Side-chain changes in a minibinder against a 3-N-acetylglucosaminyltransferase family protein

The target was a 3-N-acetylglucosaminyltransferase family protein from Orobanchaceae, possibly a single domain of it.

Target sequence: MISMGQETSRTLCFIALFCFLNQGLCWAQTSLCSAKTFKIEEVETGKSEWKVDITNTCVCTSLELKLSCPDFNPLVKIDPSIISKYDDTHCLVNDGNPLHGGETFSFTYVGGFANFTLFDFWVACS

Starting binder sequence: MNVAAMSAEELQALRQYVVSTRMSLKAEYKRLEREGASKEDLDYTKSLMDDMVELNREIQAAFAAQ

The two are predicted to dock like this:
């Protein structure tokens, strides 16, 4: 028999569903948008060829996304607006353009495994 | 200000202030450059932008610890 406690839990789920219908407010209140909400995947797609996928899983926009990239030394020149090394160990992604919530930014490079990690970013929640 | 001790709500409000302030300072710096402002004025504006970068980094560390 579904208990009153389960009915109370469904009431709380309804409150959560109501929050989904008002996504801007609820996501901003419950989502803390941090380094943990970014996913960086590097997959070897050929000999010395890599695909990089950077996903913002938060509802808020990230700006000026920067990676730690001391081992990023591509053998083939990459358009600096895609990714550029602004000092020996740090890279700017997509010329600092916004990565909106739920979006993935992708690029490929030729070289050794870069092992990109998140370094810095700004969060704009409107 | 002790960012590590702030509540999630306080951190969210501070983050909004810091990013908005940084964007305003960046626009002001570009305006000063176009107008040929003194090195002193440019350096002062840059120092305020650097303060915002440091504060943003503290905020990011606090969110990562959540």
């Amino acid at each position: 028999m579904i208990s009153m406690g389960q009915e109370t839990s469904r009431t709380l789920c309804f409150i959560a569903l109501f929050c989904f219908l008002n996504q801007g407010l609820c996501w901003a209140q419950t989502s803390l948008c941090s380094a943990k909400t970014f996913k960086i995947e590097e997959v070897e797609t050929g000999k010395s060829e890599w695909k990089v996928d950077i996903t913002n899983t938060c509802v808020c926009t990230s700006l000026e996304l920067k990676l730690s990239c001391p081992d990023f030394n591509p053998l083939v020149k990459i358009d600096p607006s895609i990714i550029s090394k602004y000092d020996d160990t740090h890279c700017l992604v997509n010329d600092g353009n916004p990565l909106h919530g739920g979006e993935t930014f992708s690029f490929t490079y030729v070289g050794g495994f870069a092992n990109f990690t998140l370094f810095d970013f700004w969060v704009a929640c409107s | 200000m002790n960012v590590a001790a702030m509540s999630a709500e306080e951190l969210q409000a501070l983050r909004q202030y810091v990013v908005s302030t940084r964007m305003s300072l960046k626009a002001e710096y570009k305006r000063l450059e176009r107008e040929g402002a003194s090195k002193e004025d440019l350096d002062y504006t840059k120092s305020l932008m650097d303060d915002m970068v440091e504060l943003n980094r503290e905020i990011q560390a606090a969110f990562a610890a959540q």

All structures and changes in binding described here were predicted by computation, and none was observed experimentally.

1. The first-helix change R22L was predicted to weaken binding to the target greatly. In the starting binder, Arg22 formed a salt bridge with the target's Glu64 and lay against its Trp122. With leucine, no reliable placement of the binder emerged. Leucine can pack against an aromatic ring but offers nothing to a carboxylate, which suggested that the position needed a polar group able to reach Glu64. The starting sequence remained the working design.

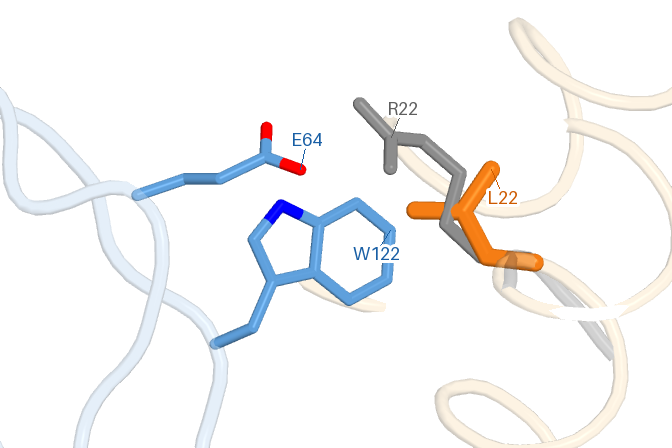
R22L on the earlier pose near target Glu64 and Trp122, with the old side chain in gray, the new one in orange and target residues in blue. Only one of the repeated predictions is pictured each time, with dashes for its possible hydrogen bonds; the text counts only contacts that most of the models share.

2. Carrying F63Y, the binder was expected to bind far worse than the working design. Phe63, in the second helix, had rested on Leu32 in a target loop, and the tyrosine variant could not be positioned with confidence. Tyrosine differs only by a hydroxyl at the tip of the ring, so the added length or polarity may have fitted poorly in this hydrophobic contact. Phenylalanine was retained.

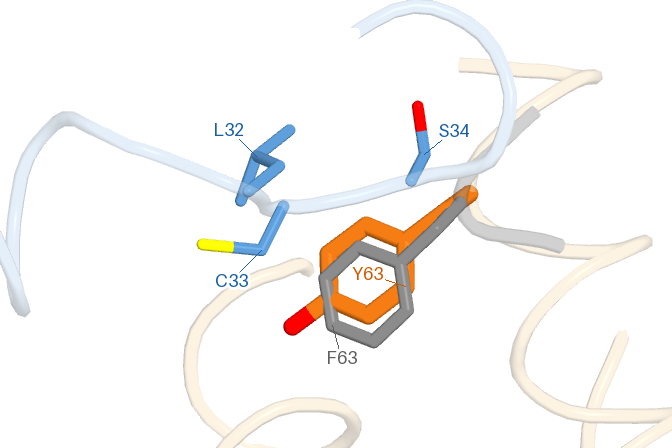
F63Y on the earlier pose, beside target Leu32, Cys33 and Ser34.

3. V18H, applied to the first helix, yielded a much looser binder in the prediction. Val18 had only grazed the target's Trp122, yet with histidine the complex had no dependable arrangement. The loss of so slight a contact does not explain the result, although a larger, more polar ring may have been hard to accommodate beside the tryptophan. The change was discarded.

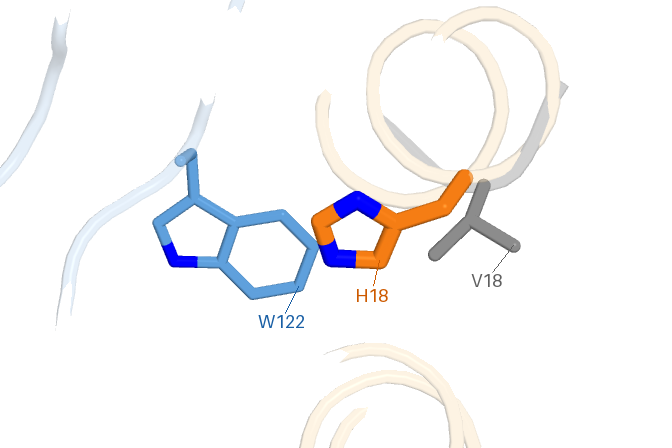
V18H on the earlier pose, next to target Trp122.

4. R22K in the binder's first helix strengthened predicted binding. Like the arginine before it, Lys22 formed a salt bridge with the target's Glu64 and packed against Trp122. Elsewhere, binder Ala8 came into contact with target Trp27, while binder Gln66 left target Leu32. Lysine supplies the polar end that leucine lacked, on a hydrocarbon stem that can lie along a ring, although the contacts did not show why it surpassed arginine. This variant became the working design.

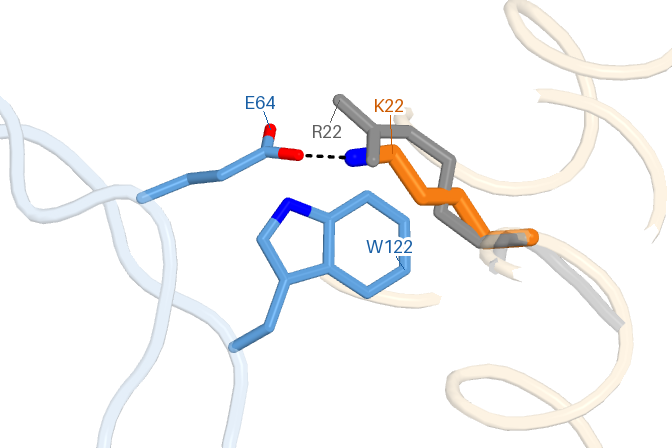
R22K with target Glu64 and Trp122, the old binder superposed on the new pose.

5. With R57K, the binder was modelled as binding far worse than the working design. Arg57, in the second helix, had formed a salt bridge with Asp120 on a target strand, and the lysine variant had no well-defined bound position. Positive charge alone was apparently insufficient. Arginine reaches slightly farther and can donate hydrogen bonds to both oxygens of a carboxylate, either of which may have mattered here. The exchange that had helped at position 22 did not transfer, and Arg57 was kept.

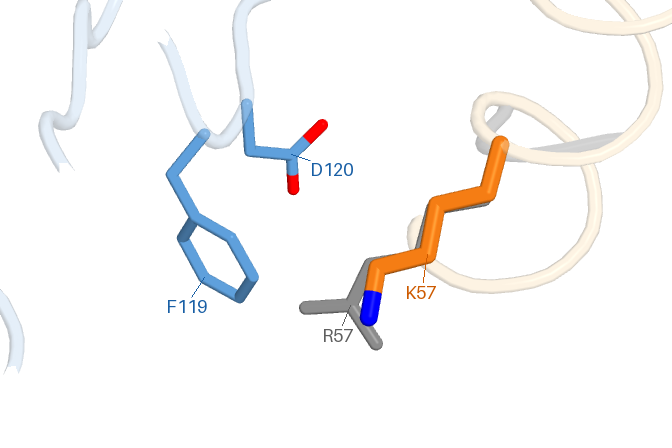
R57K on the earlier pose, near target Phe119 and Asp120.

6. Introducing Q60Y into the second helix gave a far weaker predicted binder. Gln60 had packed against the target's Phe121, and with tyrosine the binder found no convincing position. An aromatic side chain might seem a natural partner for phenylalanine, but the result suggested too little room for a rigid ring at this point. The working design was unchanged.

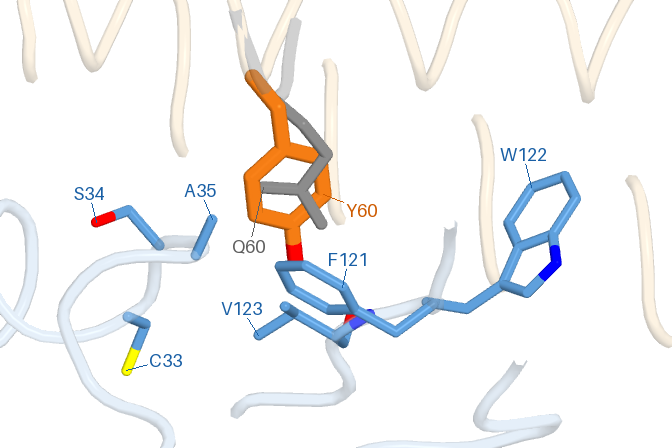
Q60Y on the earlier pose, among target residues including Ser34, Phe121 and Trp122.

7. At the same position, Q60N was predicted to strengthen binding. Asn60 preserved the glutamine's packing on the target's Phe121 and added hydrogen bonds to the Phe121 backbone and to Asp120. Binder Arg57 also came to pack against Asp120, and binder Glu9 against target Trp27. Asparagine carries the same amide as glutamine on a shorter, less flexible stem, which probably placed it better against this stretch of the target. The change joined R22K in the working design.

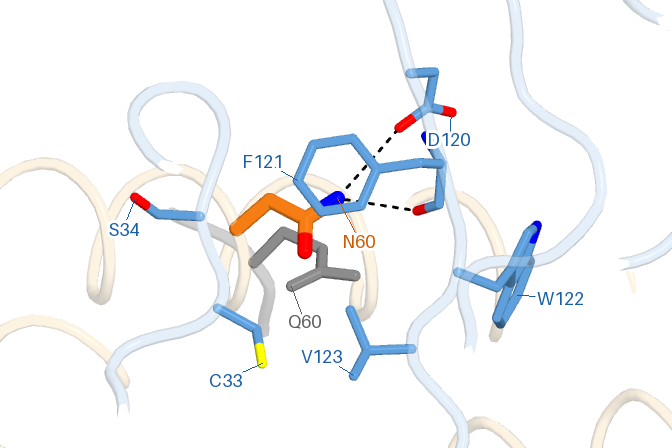
Q60N with target Asp120, Phe121 and their neighbours.

8. Carrying A8R and F63Y together, the binder was computed to bind far worse than the working design. Ala8, in the first helix, had made only marginal contact with the target's Trp27, whereas Arg8 packed on target Leu32. Tyr63 lay against Leu32 as the phenylalanine had. The binder shifted, however, and lost the packing of Glu9 on Trp27 and of Arg57 on Asp120. F63Y had been highly unfavorable alone in design 2 and could have accounted for the outcome, so the effect of Arg8 remained unknown. Neither change was kept.

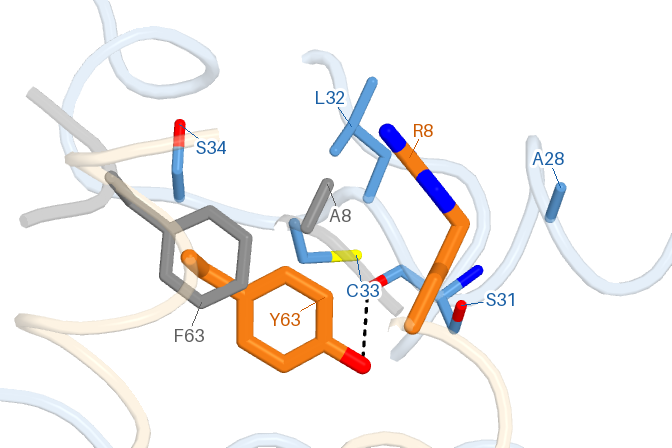
A8R and F63Y near target Ala28, Ser31, Leu32, Cys33 and Ser34.

9. V53I and N60F, applied together to the second helix, yielded a much looser predicted binder. Val53 had packed on the target's Trp122, while Asn60 had hydrogen-bonded to Asp120 and to the backbone of Phe121, against which it also packed. No trustworthy complex was obtained for the variant. Phenylalanine cannot make those hydrogen bonds and resembles the tyrosine of design 6 in bulk, but this design alone could not separate the two changes. Both were set aside.

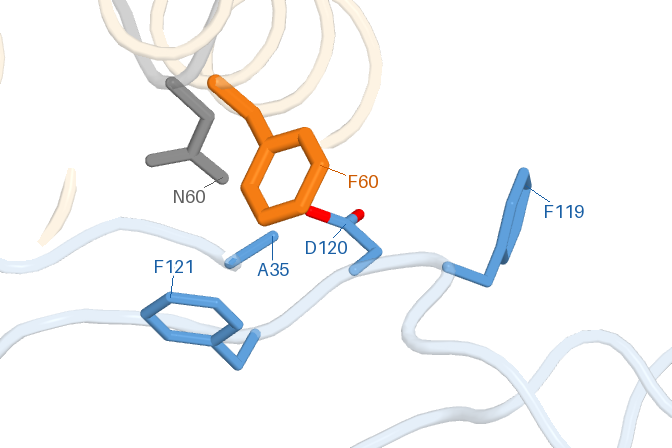
N60F near target Ala35, Phe119, Asp120 and Phe121.

10. The charge reversal R15E in the first helix greatly weakened modelled binding. Arg15 had hydrogen-bonded to the backbone of the target's Cys33 and packed on Val123. The binder adopted a different pose, in which Glu15 lay against target Ser34 and hydrogen-bonded to the backbone of Ala35. Arginine can donate a hydrogen bond to a backbone carbonyl, whereas glutamate ordinarily only accepts them, so the original contact probably could not be sustained. The new contacts evidently did not compensate, and Arg15 stayed.

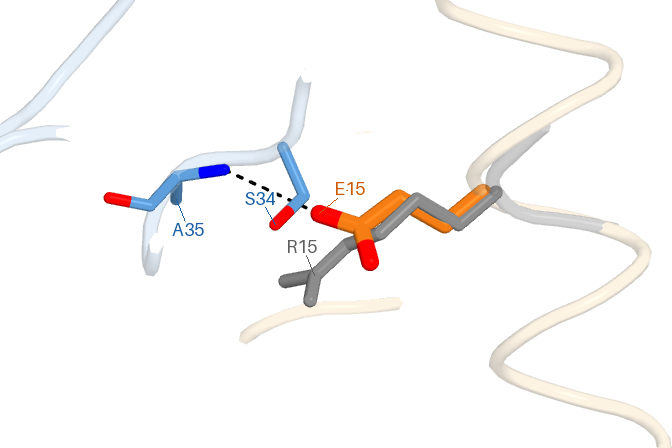
R15E with target Ser34 and Ala35, the old binder superposed on the new pose.

11. Bearing N56Y, the binder was predicted to bind far less well than the working design. Asn56, in the second helix, had hydrogen-bonded to the backbone of the target's Phe121 while packing against Trp122. The tyrosine variant could not be placed reliably. A contact with the backbone demands a close approach, and a large ring presumably both removed the bond and crowded the site. Asparagine was retained.

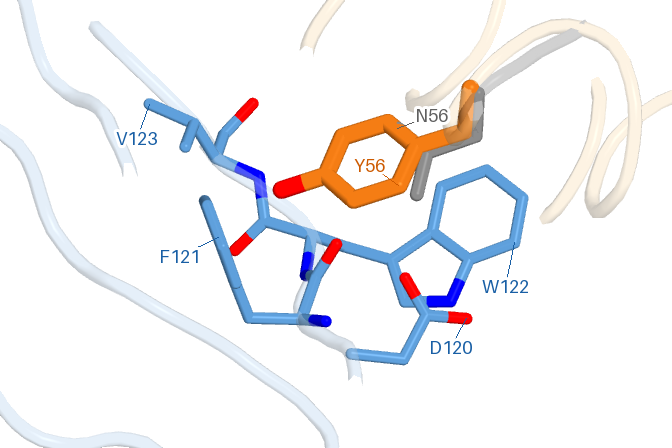
N56Y on the earlier pose, beside target Asp120, Phe121, Trp122 and Val123.

12. The paired first-helix changes R15L and Q16K produced a much weaker binder by prediction. Arg15 had engaged the target's Cys33 backbone and Val123, and Gln16 had hydrogen-bonded to the backbone of target Cys125. With both replaced, the bound arrangement was uncertain. Leucine, like glutamate in design 10, lacks a side-chain hydrogen-bond donor, which was consistent with a need for one at position 15, though Lys16 may also have contributed. The pair was rejected.

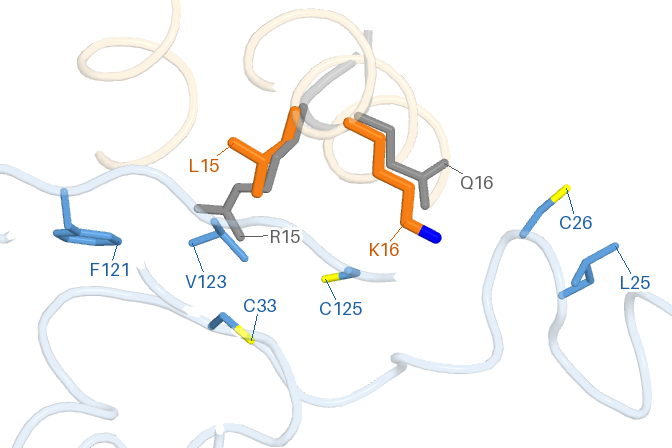
R15L and Q16K on the earlier pose, near target residues including Cys33, Val123 and Cys125.

13. V53I alone, in the second helix, left predicted binding about as it was. Ile53 packed on the target's Trp122 just as valine had, while binder Glu9 and Gln12 lost their contacts with target Trp27. The extra carbon was thus tolerated without evident benefit, which pointed to N60F as the likelier cause of the loss in design 9. The working design kept Val53.

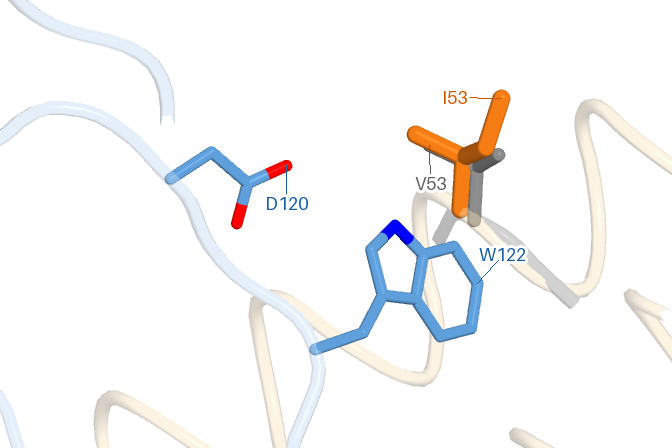
V53I beside target Asp120 and Trp122.

14. Carrying F63S, the binder was expected to bind worse than the working design. Where Phe63 had packed on the target's Leu32, Ser63 touched target Ser34 instead. Binder Glu9 and Gln12 also left Trp27, and Gln16 lost its hydrogen bond to the Cys125 backbone. Serine was probably too small and polar to cover the leucine. The penalty was milder than with tyrosine, suggesting that a poorly fitting ring cost more here than a missing one. Phe63 was again retained.

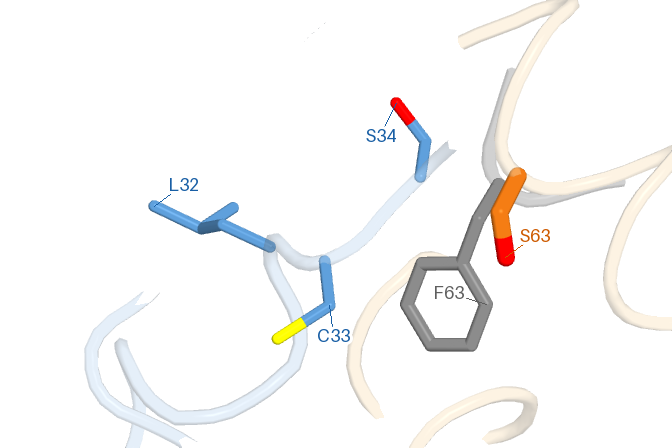
F63S near target Leu32, Cys33 and Ser34.

15. A8V and K22Y, applied together to the first helix, yielded a tighter predicted binder. Position 8 exchanged its faint contact with the target's Trp27 for packing on Leu32, a natural partner for valine. Tyr22 replaced the lysine's salt bridge to target Glu64 with a hydrogen bond and continued to pack on Trp122. The gain came although binder Glu9 and Gln12 left Trp27 and Asn60 lost its hydrogen bond to Asp120. Neither change was tested alone, so neither could be given the credit. The result did suggest that a neutral polar group could serve Glu64 in place of a charge. Both changes entered the working design.

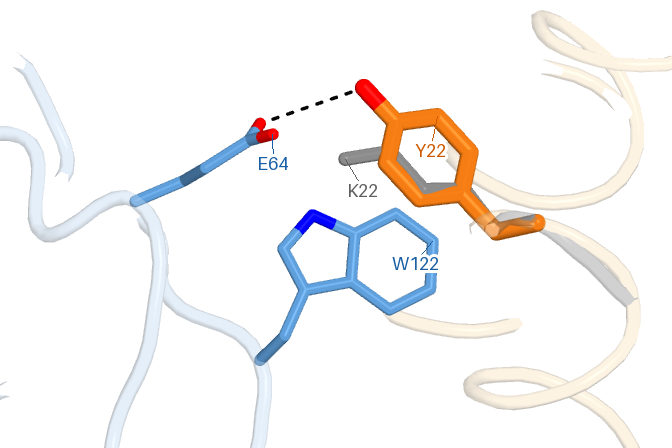
K22Y with target Glu64 and Trp122, the old binder superposed on the new pose.

16. N60F on its own, in the second helix, was computed to weaken binding greatly. Asn60 had still been packing on the target's Phe121 and hydrogen-bonding to its backbone, and without it no credible bound position was found. Together with designs 6 and 9, this suggested that position 60 suited a compact amide and had no room for an aromatic ring. The change was not adopted.

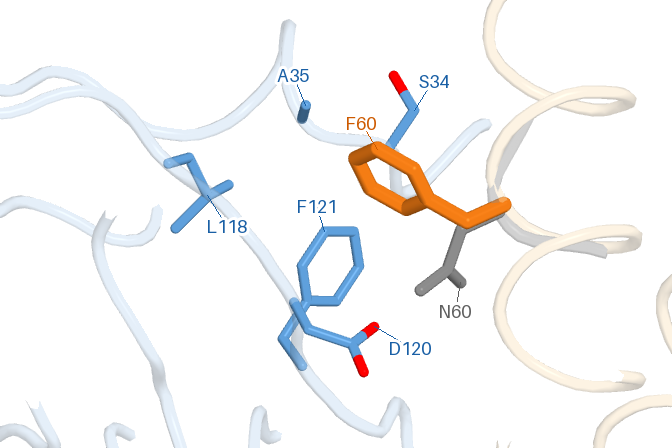
N60F on the earlier pose, near target residues including Ser34, Asp120 and Phe121.

17. With V8L and V53S, the binder was predicted to bind much like the working design. Leu8 packed on the target's Leu32 as valine had, whereas Ser53 only brushed Trp122, against which Val53 had packed. Both positions may have been permissive, or a gain at one may have offset a loss at the other. Neither change was carried forward.

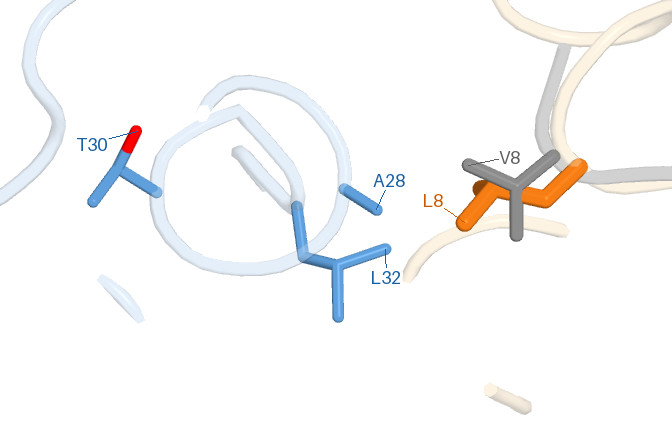
V8L near target Ala28, Thr30 and Leu32.

The best binder overall was design 15, which differed from the start by A8V, R22Y and Q60N. It was predicted to bind far better than the starting binder, and its interface was modelled with confidence.

Final binder sequence: MNVAAMSVEELQALRQYVVSTYMSLKAEYKRLEREGASKEDLDYTKSLMDDMVELNREINAAFAAQ

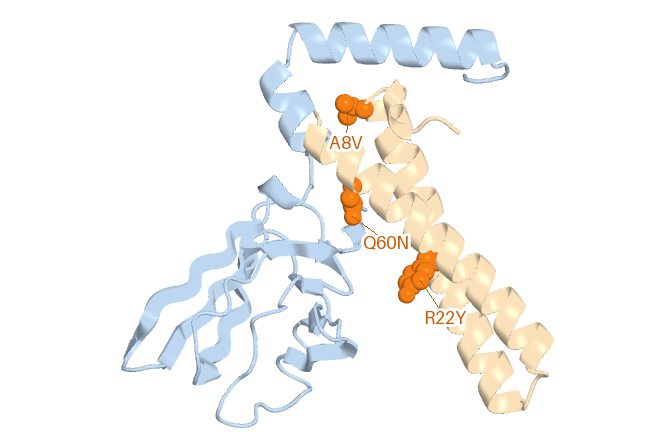
The whole final complex, with the target in pale blue, the binder in pale orange and the side chains that differ from the start as orange spheres.

The predictions favored a binder that surrounded the target's Trp122 with Val18, Val19, Tyr22, Val53 and Asn56 while meeting the polar groups nearby. Binder positions 56 and 60 were best served by asparagines, which hydrogen-bonded to the backbone of target Phe121. Arginine was preferred at position 57, opposite target Asp120, and at position 15, against the target's Cys33 backbone and Val123. Position 22 called for a side chain that could both lie on Trp122 and offer a polar end to target Glu64, as lysine and tyrosine did. Binder Lys26 also paired with Glu64, although it was never varied.

At the target's Leu32, the predictions favored phenylalanine at binder position 63 and accepted valine or leucine at position 8. Position 53 appeared comparatively tolerant. They argued against aromatic rings at positions 56 and 60, histidine at 18, leucine at 22, lysine at 57, tyrosine or serine at 63, and the loss of the hydrogen-bond donor at 15.